# Reading a nanobody interface with an anti-sigma factor antagonist

The target was an anti-sigma factor antagonist from Aliidiomarina, possibly a single domain of the full protein.

Target sequence: MSLTTEYANEGKQFIIHVSGRFDFSRVQEFRKSYDGMKESVRQVVIDFRKTEYIDSSGLGMLLNMRKSLGVDGRSYYLINCTASVRKVLDISRFDKLFVID

The binder was a 122-residue nanobody, numbered sequentially rather than by an antibody scheme.

Starting sequence: QVQLQESGGGLVQAGGSLRLSCAVSGSIFDIYSMGWYRQAPGKQREFVASILGRGLKNYRDSVKGRFTISRDNAKNTVYLQMNSLKPEDTAVYYCNARQALYSGGVRVEEYWGQGTQVTVSS

Folding the sequences together gives this model.
């Protein structure tokens, strides 16, 4: 799995681009990707365009990120989901906690 | 490479409207962000609006409620509808795109158009 991060919208938006499987094998890499994220961030965005697989570990990684970074003044977005990833997110009712685009 | 071409600029009276278009040539498959920036003479280029994915939109505070960004993926085109224009909106407007590349790792490339002049007379 490869990932990269970037800031946009004058530091108010933080974007994590991921590829490959989003599962337990990627926990440390994903966790490190948001270490030291600026306090100014109001929108946290995960780009799943090149992610064809997500499982319960992957769902847990998203929940842990949301818990760690907090929800006071922050919204969480999952964009460019493939059909298979979107189906897992829908079944798990992740729309309750994330905006799924 | 990705190339961007803006159109729709011109001269308009205060209170008027314009719609800018940005046509994307080349592959848009990995383009996750489209946006508009502007630069008035002697000033720094400033953010105006962006659209990520299919509908995550952001606006500079001074244009909220007046400007609307939209994307037509079938036409590989992004639009900026500018209503209630003010003289302070006078600038060259630039289209921007960000592409995620997944060869050998993930990296982001950024592309700019050549700009289109918007002039708002009082």
């Amino acid at each position: 799995m490869s990932l990269t991060t970037e800031y946009a919208n004058e530091g108010k938006q933080f974007i994590i681009h991921v590829s490959g499987r989003f599962d337990f094998s990627r926990v440390q890499e994903f966790r490190k990707s948001y270490d030291g994220m600026k306090e100014s961030v109001r929108q946290v965005v995960i780009d799943f365009r090149k992610t064809e697989y997500i499982d319960s570990s992957g769902l847990g990684m998203l929940l842990n990120m949301r818990k760690s970074l907090g929800v006071d003044g922050r919204s969480y977005y999952l964009i460019n989901c493939t059909a298979s990833v979107r189906k897992v997110l829908d079944i798990s009712r992740f729309d309750k906690l994330f905006v799924i685009d | 490479q990705v190339q961007l071409q803006e159109s729709g600029g011109g001269l308009v009276q205060a209170g008027g409207s314009l719609r800018l278009s940005c046509a994307v040539s080349g592959s848009i498959f990995d383009i996750y962000s489209m946006g508009w920036y502007r630069q008035a003479p002697g000033k720094q280029r400033e953010f105006v609006a962006s659209i990520l994915g299919r509908g995550l939109k952001n606006y500079r505070d001074s244009v909220k409620g007046r400007f609307t960004i939209s994307r037509d993926n079938a036409k590989n085109t992004v639009y900026l509808q500018m209503n209630s224009l003010k003289p302070e909106d006078t600038a060259v407007y630039y289209c921007n795109a960000r592409q995620a590349l997944y060869s050998g790792g993930v990296r982001v490339e950024e592309y700019w158009g050549q700009g289109t002049q918007v002039t708002v007379s009082s």

The site spanned several target strands and their neighboring loops. It mixed hydrophobic and aromatic side chains (I15, H17, Y77) with charged ones (E6, R49, K50, D101), and the nanobody met it with all three CDR loops and some framework. Every structure and change in binding below was computed, not measured. Each variant was built from, and compared with, the best design so far, called the current lead.

## Variant 1: D30N and V106I

In our computational screen, D30N with V106I was predicted to weaken binding severely. Binder D30, in CDR1, had formed a salt bridge with target R49, while V106, in CDR3, lay against target S2, L3 and T4. Asparagine removed a charge and isoleucine added bulk, but the variant could not be placed reliably, and neither substitution could be singled out. The starting design remained the current lead.

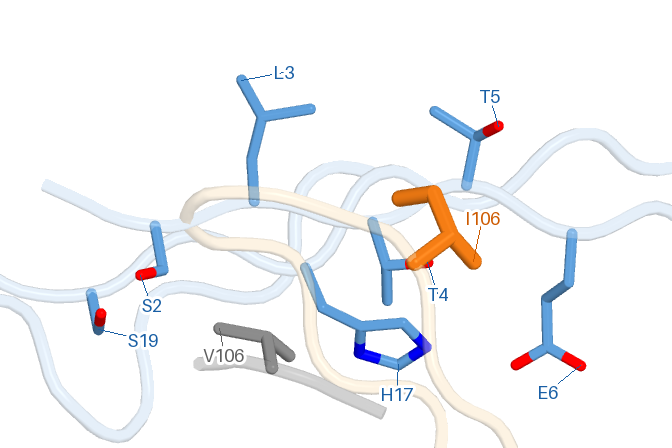
V106I overlaid on the earlier pose near target S2, L3 and T4, with the old side chain gray, the new one orange and target residues blue. Each close-up shows one of several predicted models, with close polar atoms joined by dashes; the description keeps to bonds found in a majority of the models.

## Variant 2: F29Y

Per the model, F29Y probably left recognition of the target intact. This CDR1 phenylalanine had only grazed target R49, and tyrosine similarly grazed target K50. So peripheral a side chain presumably gave the added hydroxyl little to do. F29 was retained.

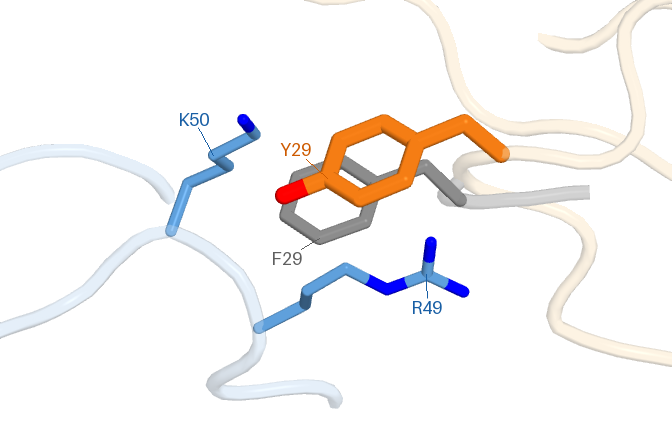
F29Y beside target R49 and K50.

## Variant 3: G55A and Y102I

Variant G55A/Y102I behaved in the predictions as a badly compromised binder. In CDR2, the G55 backbone had hydrogen-bonded to target D101; in CDR3, Y102 had rested against target S19 and K50. No dependable pose emerged. Alanine may have restricted the loop, or isoleucine may have replaced the broad ring poorly. Both were discarded.

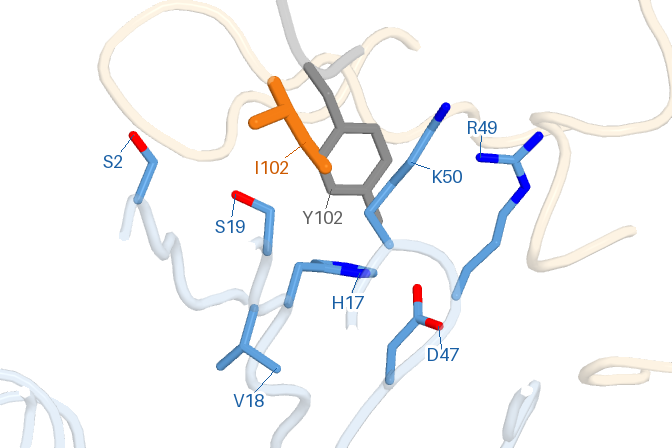
Y102I overlaid on the earlier pose near target S19, R49 and K50.

## Variant 4: S33L and V106I

Together, S33L and V106I greatly boosted predicted affinity for the target. CDR1 residue S33 had made no consistent contact, whereas leucine brushed target A8 and Q13. Binder I106 kept the valine's contacts, extended to target H17, V18 and S19, and formed a main-chain hydrogen bond with target M1.

Elsewhere, binder R98 gained a hydrogen bond to the target Y7 backbone, while binder G55 lost its bond to target D101. Fuller hydrophobic packing plausibly explained the gain, although the credit could not be divided here. This variant became the current lead.

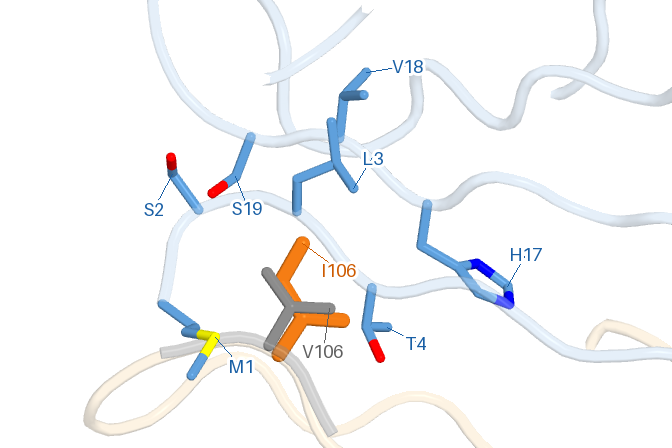
V106I among target M1 to T4 and H17 to S19.

## Variant 5: L33I and R98E

L33I with R98E was predicted to weaken binding. Binder R98, in CDR3, had formed a salt bridge with target E6, so glutamate there would have set like charges together. The nanobody adopted a different pose, with E98 hydrogen-bonded to target Q43, S75 and Y77, and I33 against target S75 and V99. Repulsion was a plausible cause, though L33I could have contributed. Neither was kept.

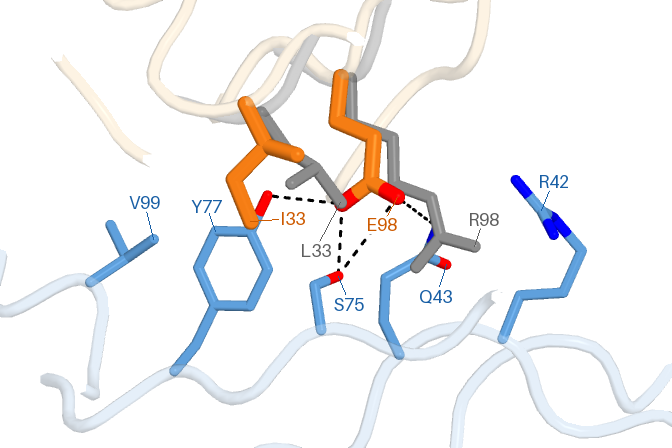
R98E and L33I near target Q43, S75, Y77 and V99, with the old binder overlaid on the new pose.

## Variant 6: Y32F and L56P

Per the model, Y32F with L56P probably impaired recognition severely. Binder Y32, in CDR1, had hydrogen-bonded to target E6 and leaned on target H17; L56, in CDR2, had covered target Q43 and Y77. Phenylalanine lacks the hydroxyl for that bond, and proline constrains the backbone. Either could explain the absence of a reliable pose, and the current lead stood.

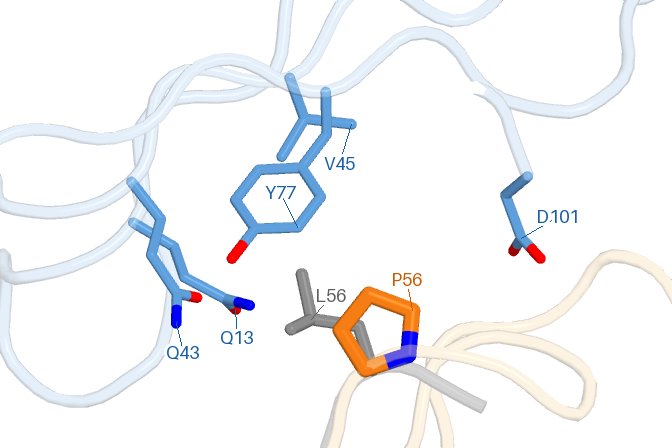
L56P overlaid on the earlier pose near target Q43 and Y77.

## Variant 7: Y32N and V108H

Variant Y32N/V108H was modelled as a much poorer binder. Both Y32 and CDR3 residue V108 had touched target E6. Asparagine can hydrogen-bond but lacks tyrosine's reach, while histidine is larger and more polar than valine. Disruption around target E6 seemed plausible, but no trustworthy pose was available to check. Both were dropped.

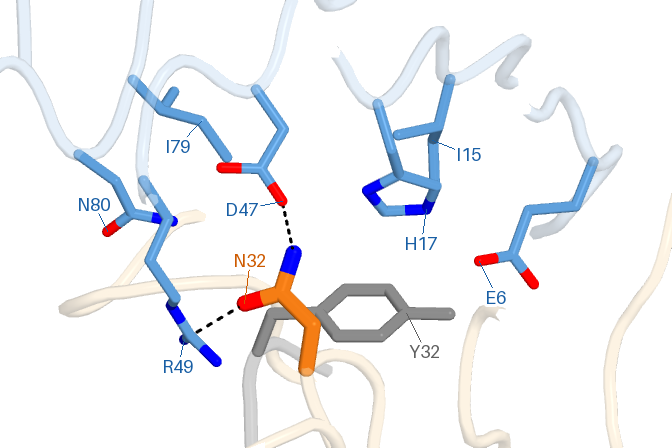
Y32N near target E6, I15 and H17.

## Variant 8: Y32K and I106L

The Y32K and I106L pair sharply compromised predicted affinity. Lysine might have paired with target E6, but offered no ring for target H17. Leucine branches differently from isoleucine and may have fitted less well between target T4 and H17. The binding mode was unresolved, and neither was adopted. Every Y32 replacement had a partner substitution, so the case for tyrosine remained indirect.

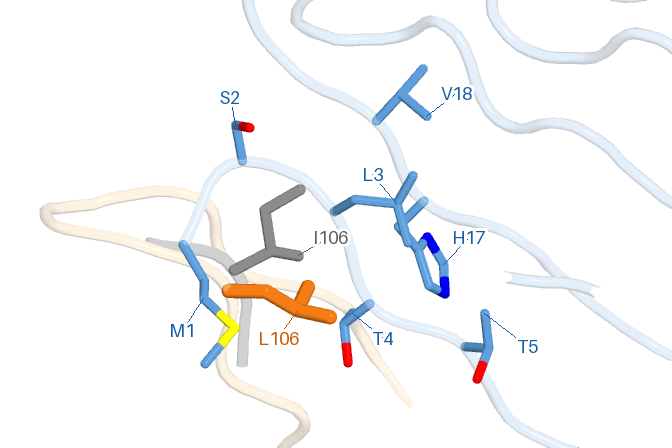
I106L overlaid on the earlier pose near target S2, T4 and H17.

## Variant 9: L52V

In our computational screen, L52V was predicted to strengthen binding. This CDR2 leucine had pressed against target V45 and I79; valine made only light contact with those residues and with target Q13 and D101. Meanwhile, binder Y102 regained a contact with target S19 that was lost in variant 4. The smaller side chain may have let the nanobody settle better, though the contacts alone did not explain the gain. L52V joined the current lead.

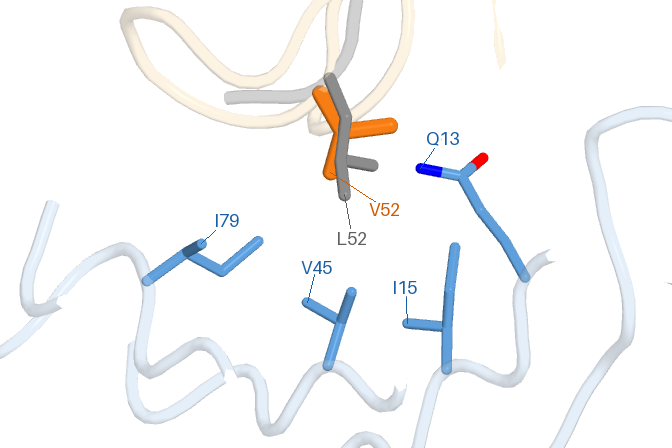
L52V facing target Q13, I15, V45 and I79.

## Variant 10: V52L and I106V

Per the model, V52L with I106V probably impaired recognition greatly. Binder L52 recovered its packing with target V45 and I79, but V106 held only target S2 and T4, losing target L3, H17 and V18. The drop was more pronounced than the earlier gain from L52V, suggesting that isoleucine's extra reach mattered too. V52 and I106 stayed.

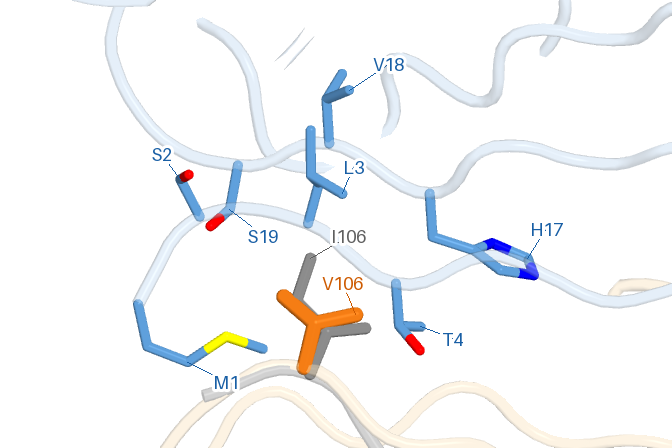
I106V near target S2, T4, H17 and V18.

## Variant 11: D30I and L56F

Variant D30I/L56F behaved computationally as a severely compromised binder, with no credible pose. Isoleucine removed the binder's salt bridge to target R49 without offering a polar substitute, and phenylalanine may have crowded target Q43 and Y77. The effects could not be separated, and neither substitution was kept.

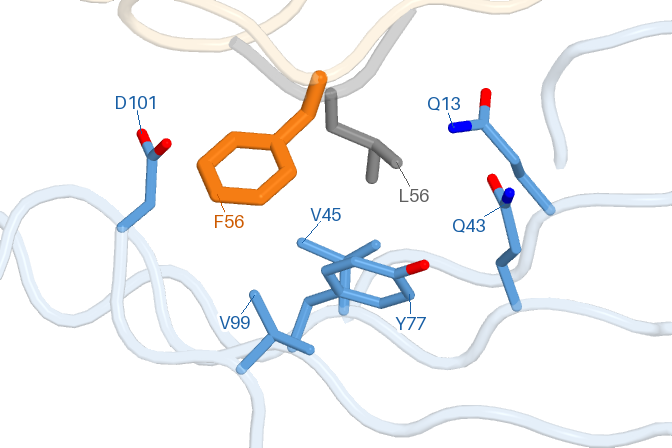
L56F overlaid on the earlier pose near target Q43, V45 and Y77.

## Variant 12: D30N and A100T

Together, D30N and A100T boosted predicted affinity. Binder N30 gave up the salt bridge but stayed against target R49 and hydrogen-bonded to target D47 and N80. A neutral amide may suit a spot beside an acidic residue better than aspartate does. In CDR3, T100 sat firmly against target H17, which alanine had only skimmed.

Either substitution could have driven the gain, and both entered the current lead. D30N had also been in variant 1, so its effect apparently depended on the surrounding sequence.

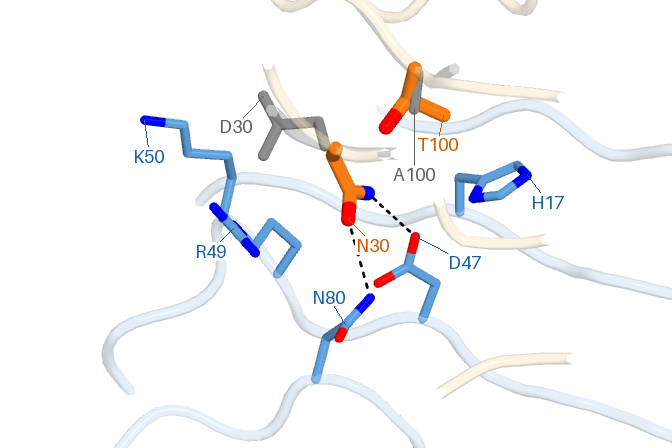
D30N and A100T with target H17, D47, R49 and N80.

## Variant 13: G53I and Y102Q

G53I with Y102Q was predicted to weaken binding drastically. Binder G53, in CDR2, had lain just within reach of target I79 and D101, perhaps leaving no room for a branched side chain. Glutamine also removed the ring that had rested against target R49 and K50. Without a reliable pose, both explanations stayed open. The current lead was unchanged.

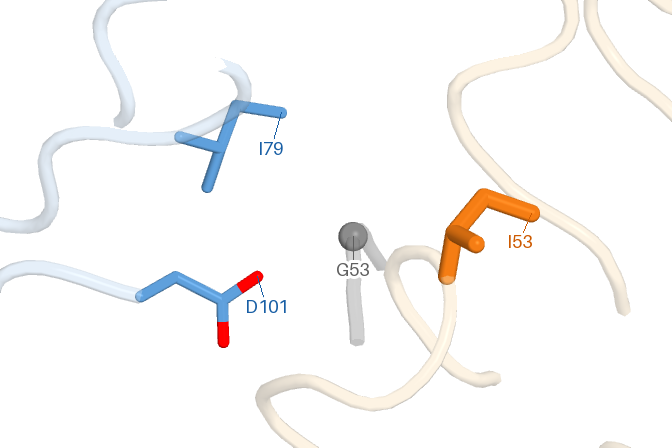
G53I overlaid on the earlier pose near target I79 and D101.

## Variant 14: L33S

Per the model, L33S probably impaired recognition severely, leaving no dependable pose. Binder L33 had made only glancing contact with target A8 and I15, yet this lone substitution showed how much the prediction relied on it. Leucine may have supported neighboring binder loops, since its target contacts hardly accounted for the effect. It was retained.

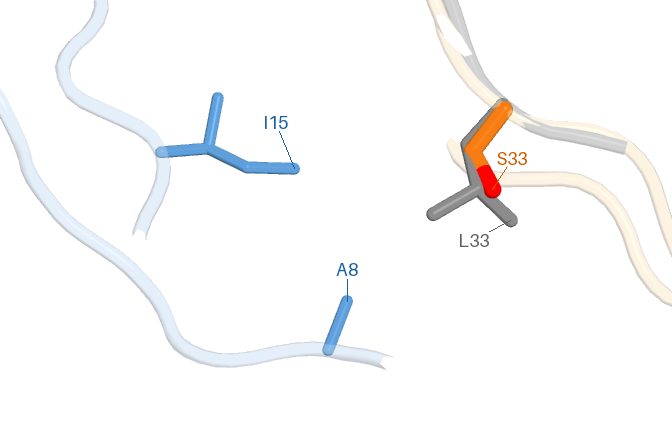
L33S overlaid on the earlier pose near target A8 and I15.

## Variant 15: G53V and R98I

Variant G53V/R98I was modelled as a far weaker binder and could not be positioned with confidence. Valine again put a branched side chain near target I79. Isoleucine could reproduce neither the arginine's salt bridge to target E6 nor its hydrogen bond to the target Y7 backbone. Either might have sufficed, and both were rejected.

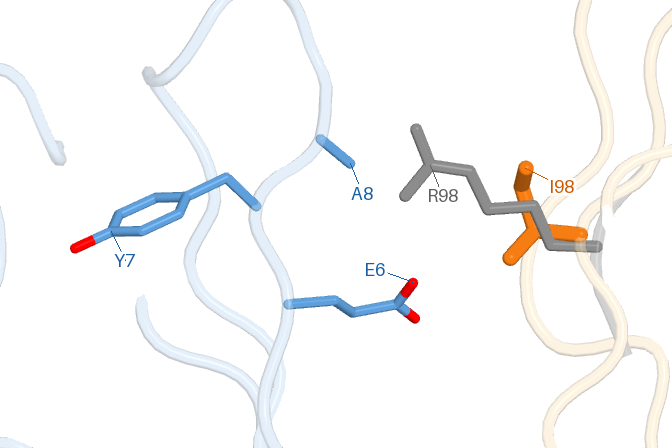
R98I overlaid on the earlier pose near target E6, Y7 and A8.

## Variant 16: I106G

The I106G substitution sharply compromised predicted affinity, and no reliable pose remained. Glycine removed the side chain spanning target S2, T4 and H17 to S19, and may also have loosened CDR3. Made alone, this change directly supported the importance of binder position 106. Isoleucine stayed.

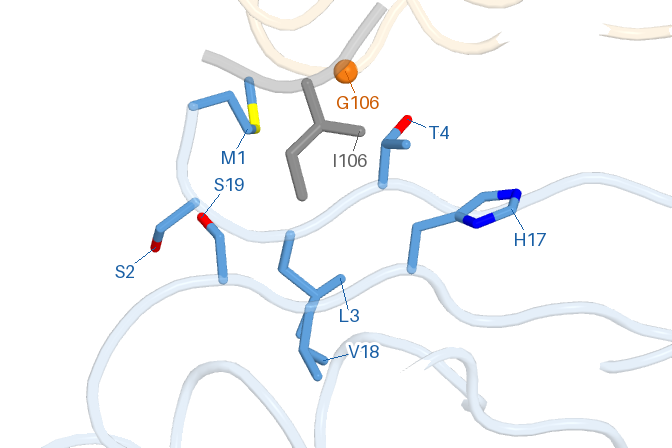
I106G overlaid on the earlier pose near target M1 to T4 and H17 to S19.

## What the predictions favor

The best design was variant 12, carrying D30N, S33L, L52V, A100T and V106I. It had a confidently modelled interface and was predicted to bind far better than the starting nanobody.

Final sequence: QVQLQESGGGLVQAGGSLRLSCAVSGSIFNIYLMGWYRQAPGKQREFVASIVGRGLKNYRDSVKGRFTISRDNAKNTVYLQMNSLKPEDTAVYYCNARQTLYSGGIRVEEYWGQGTQVTVSS

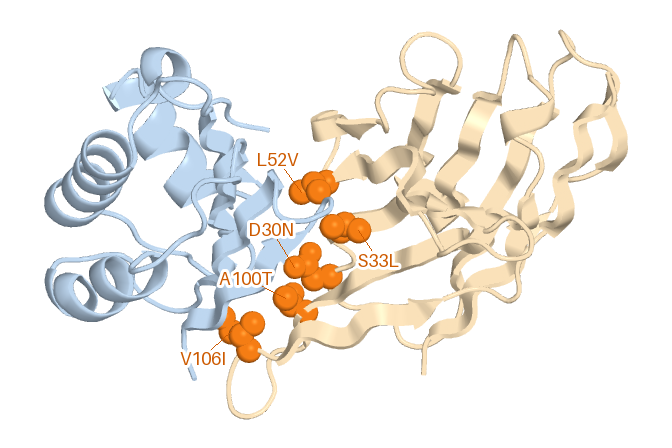
The final complex, with the target pale blue, the binder pale orange and side chains that differ from the start as orange spheres.

The predictions most clearly favored three hydrophobic binder residues: isoleucine at 106, reaching from the target's N-terminus to its H17 strand; leucine at 33, despite its light contacts; and the compact valine at 52, facing target V45 and I79.

Evidence from paired substitutions was less direct. It favored binder Y32 and R98 as polar partners for target E6, N30 beside target D47 and N80, and T100 against target H17. It also supported keeping binder L56 against target Y77, Y102 against target R49 and K50, V108 beside target E6, and glycines at 53 and 55. Binder position 29 accepted either phenylalanine or tyrosine.

The predictions argued against shrinking binder residues 33 or 106 and, more tentatively, against losing the ring at 32 or 102, removing the positive charge at 98, or adding side chains at the CDR2 glycines.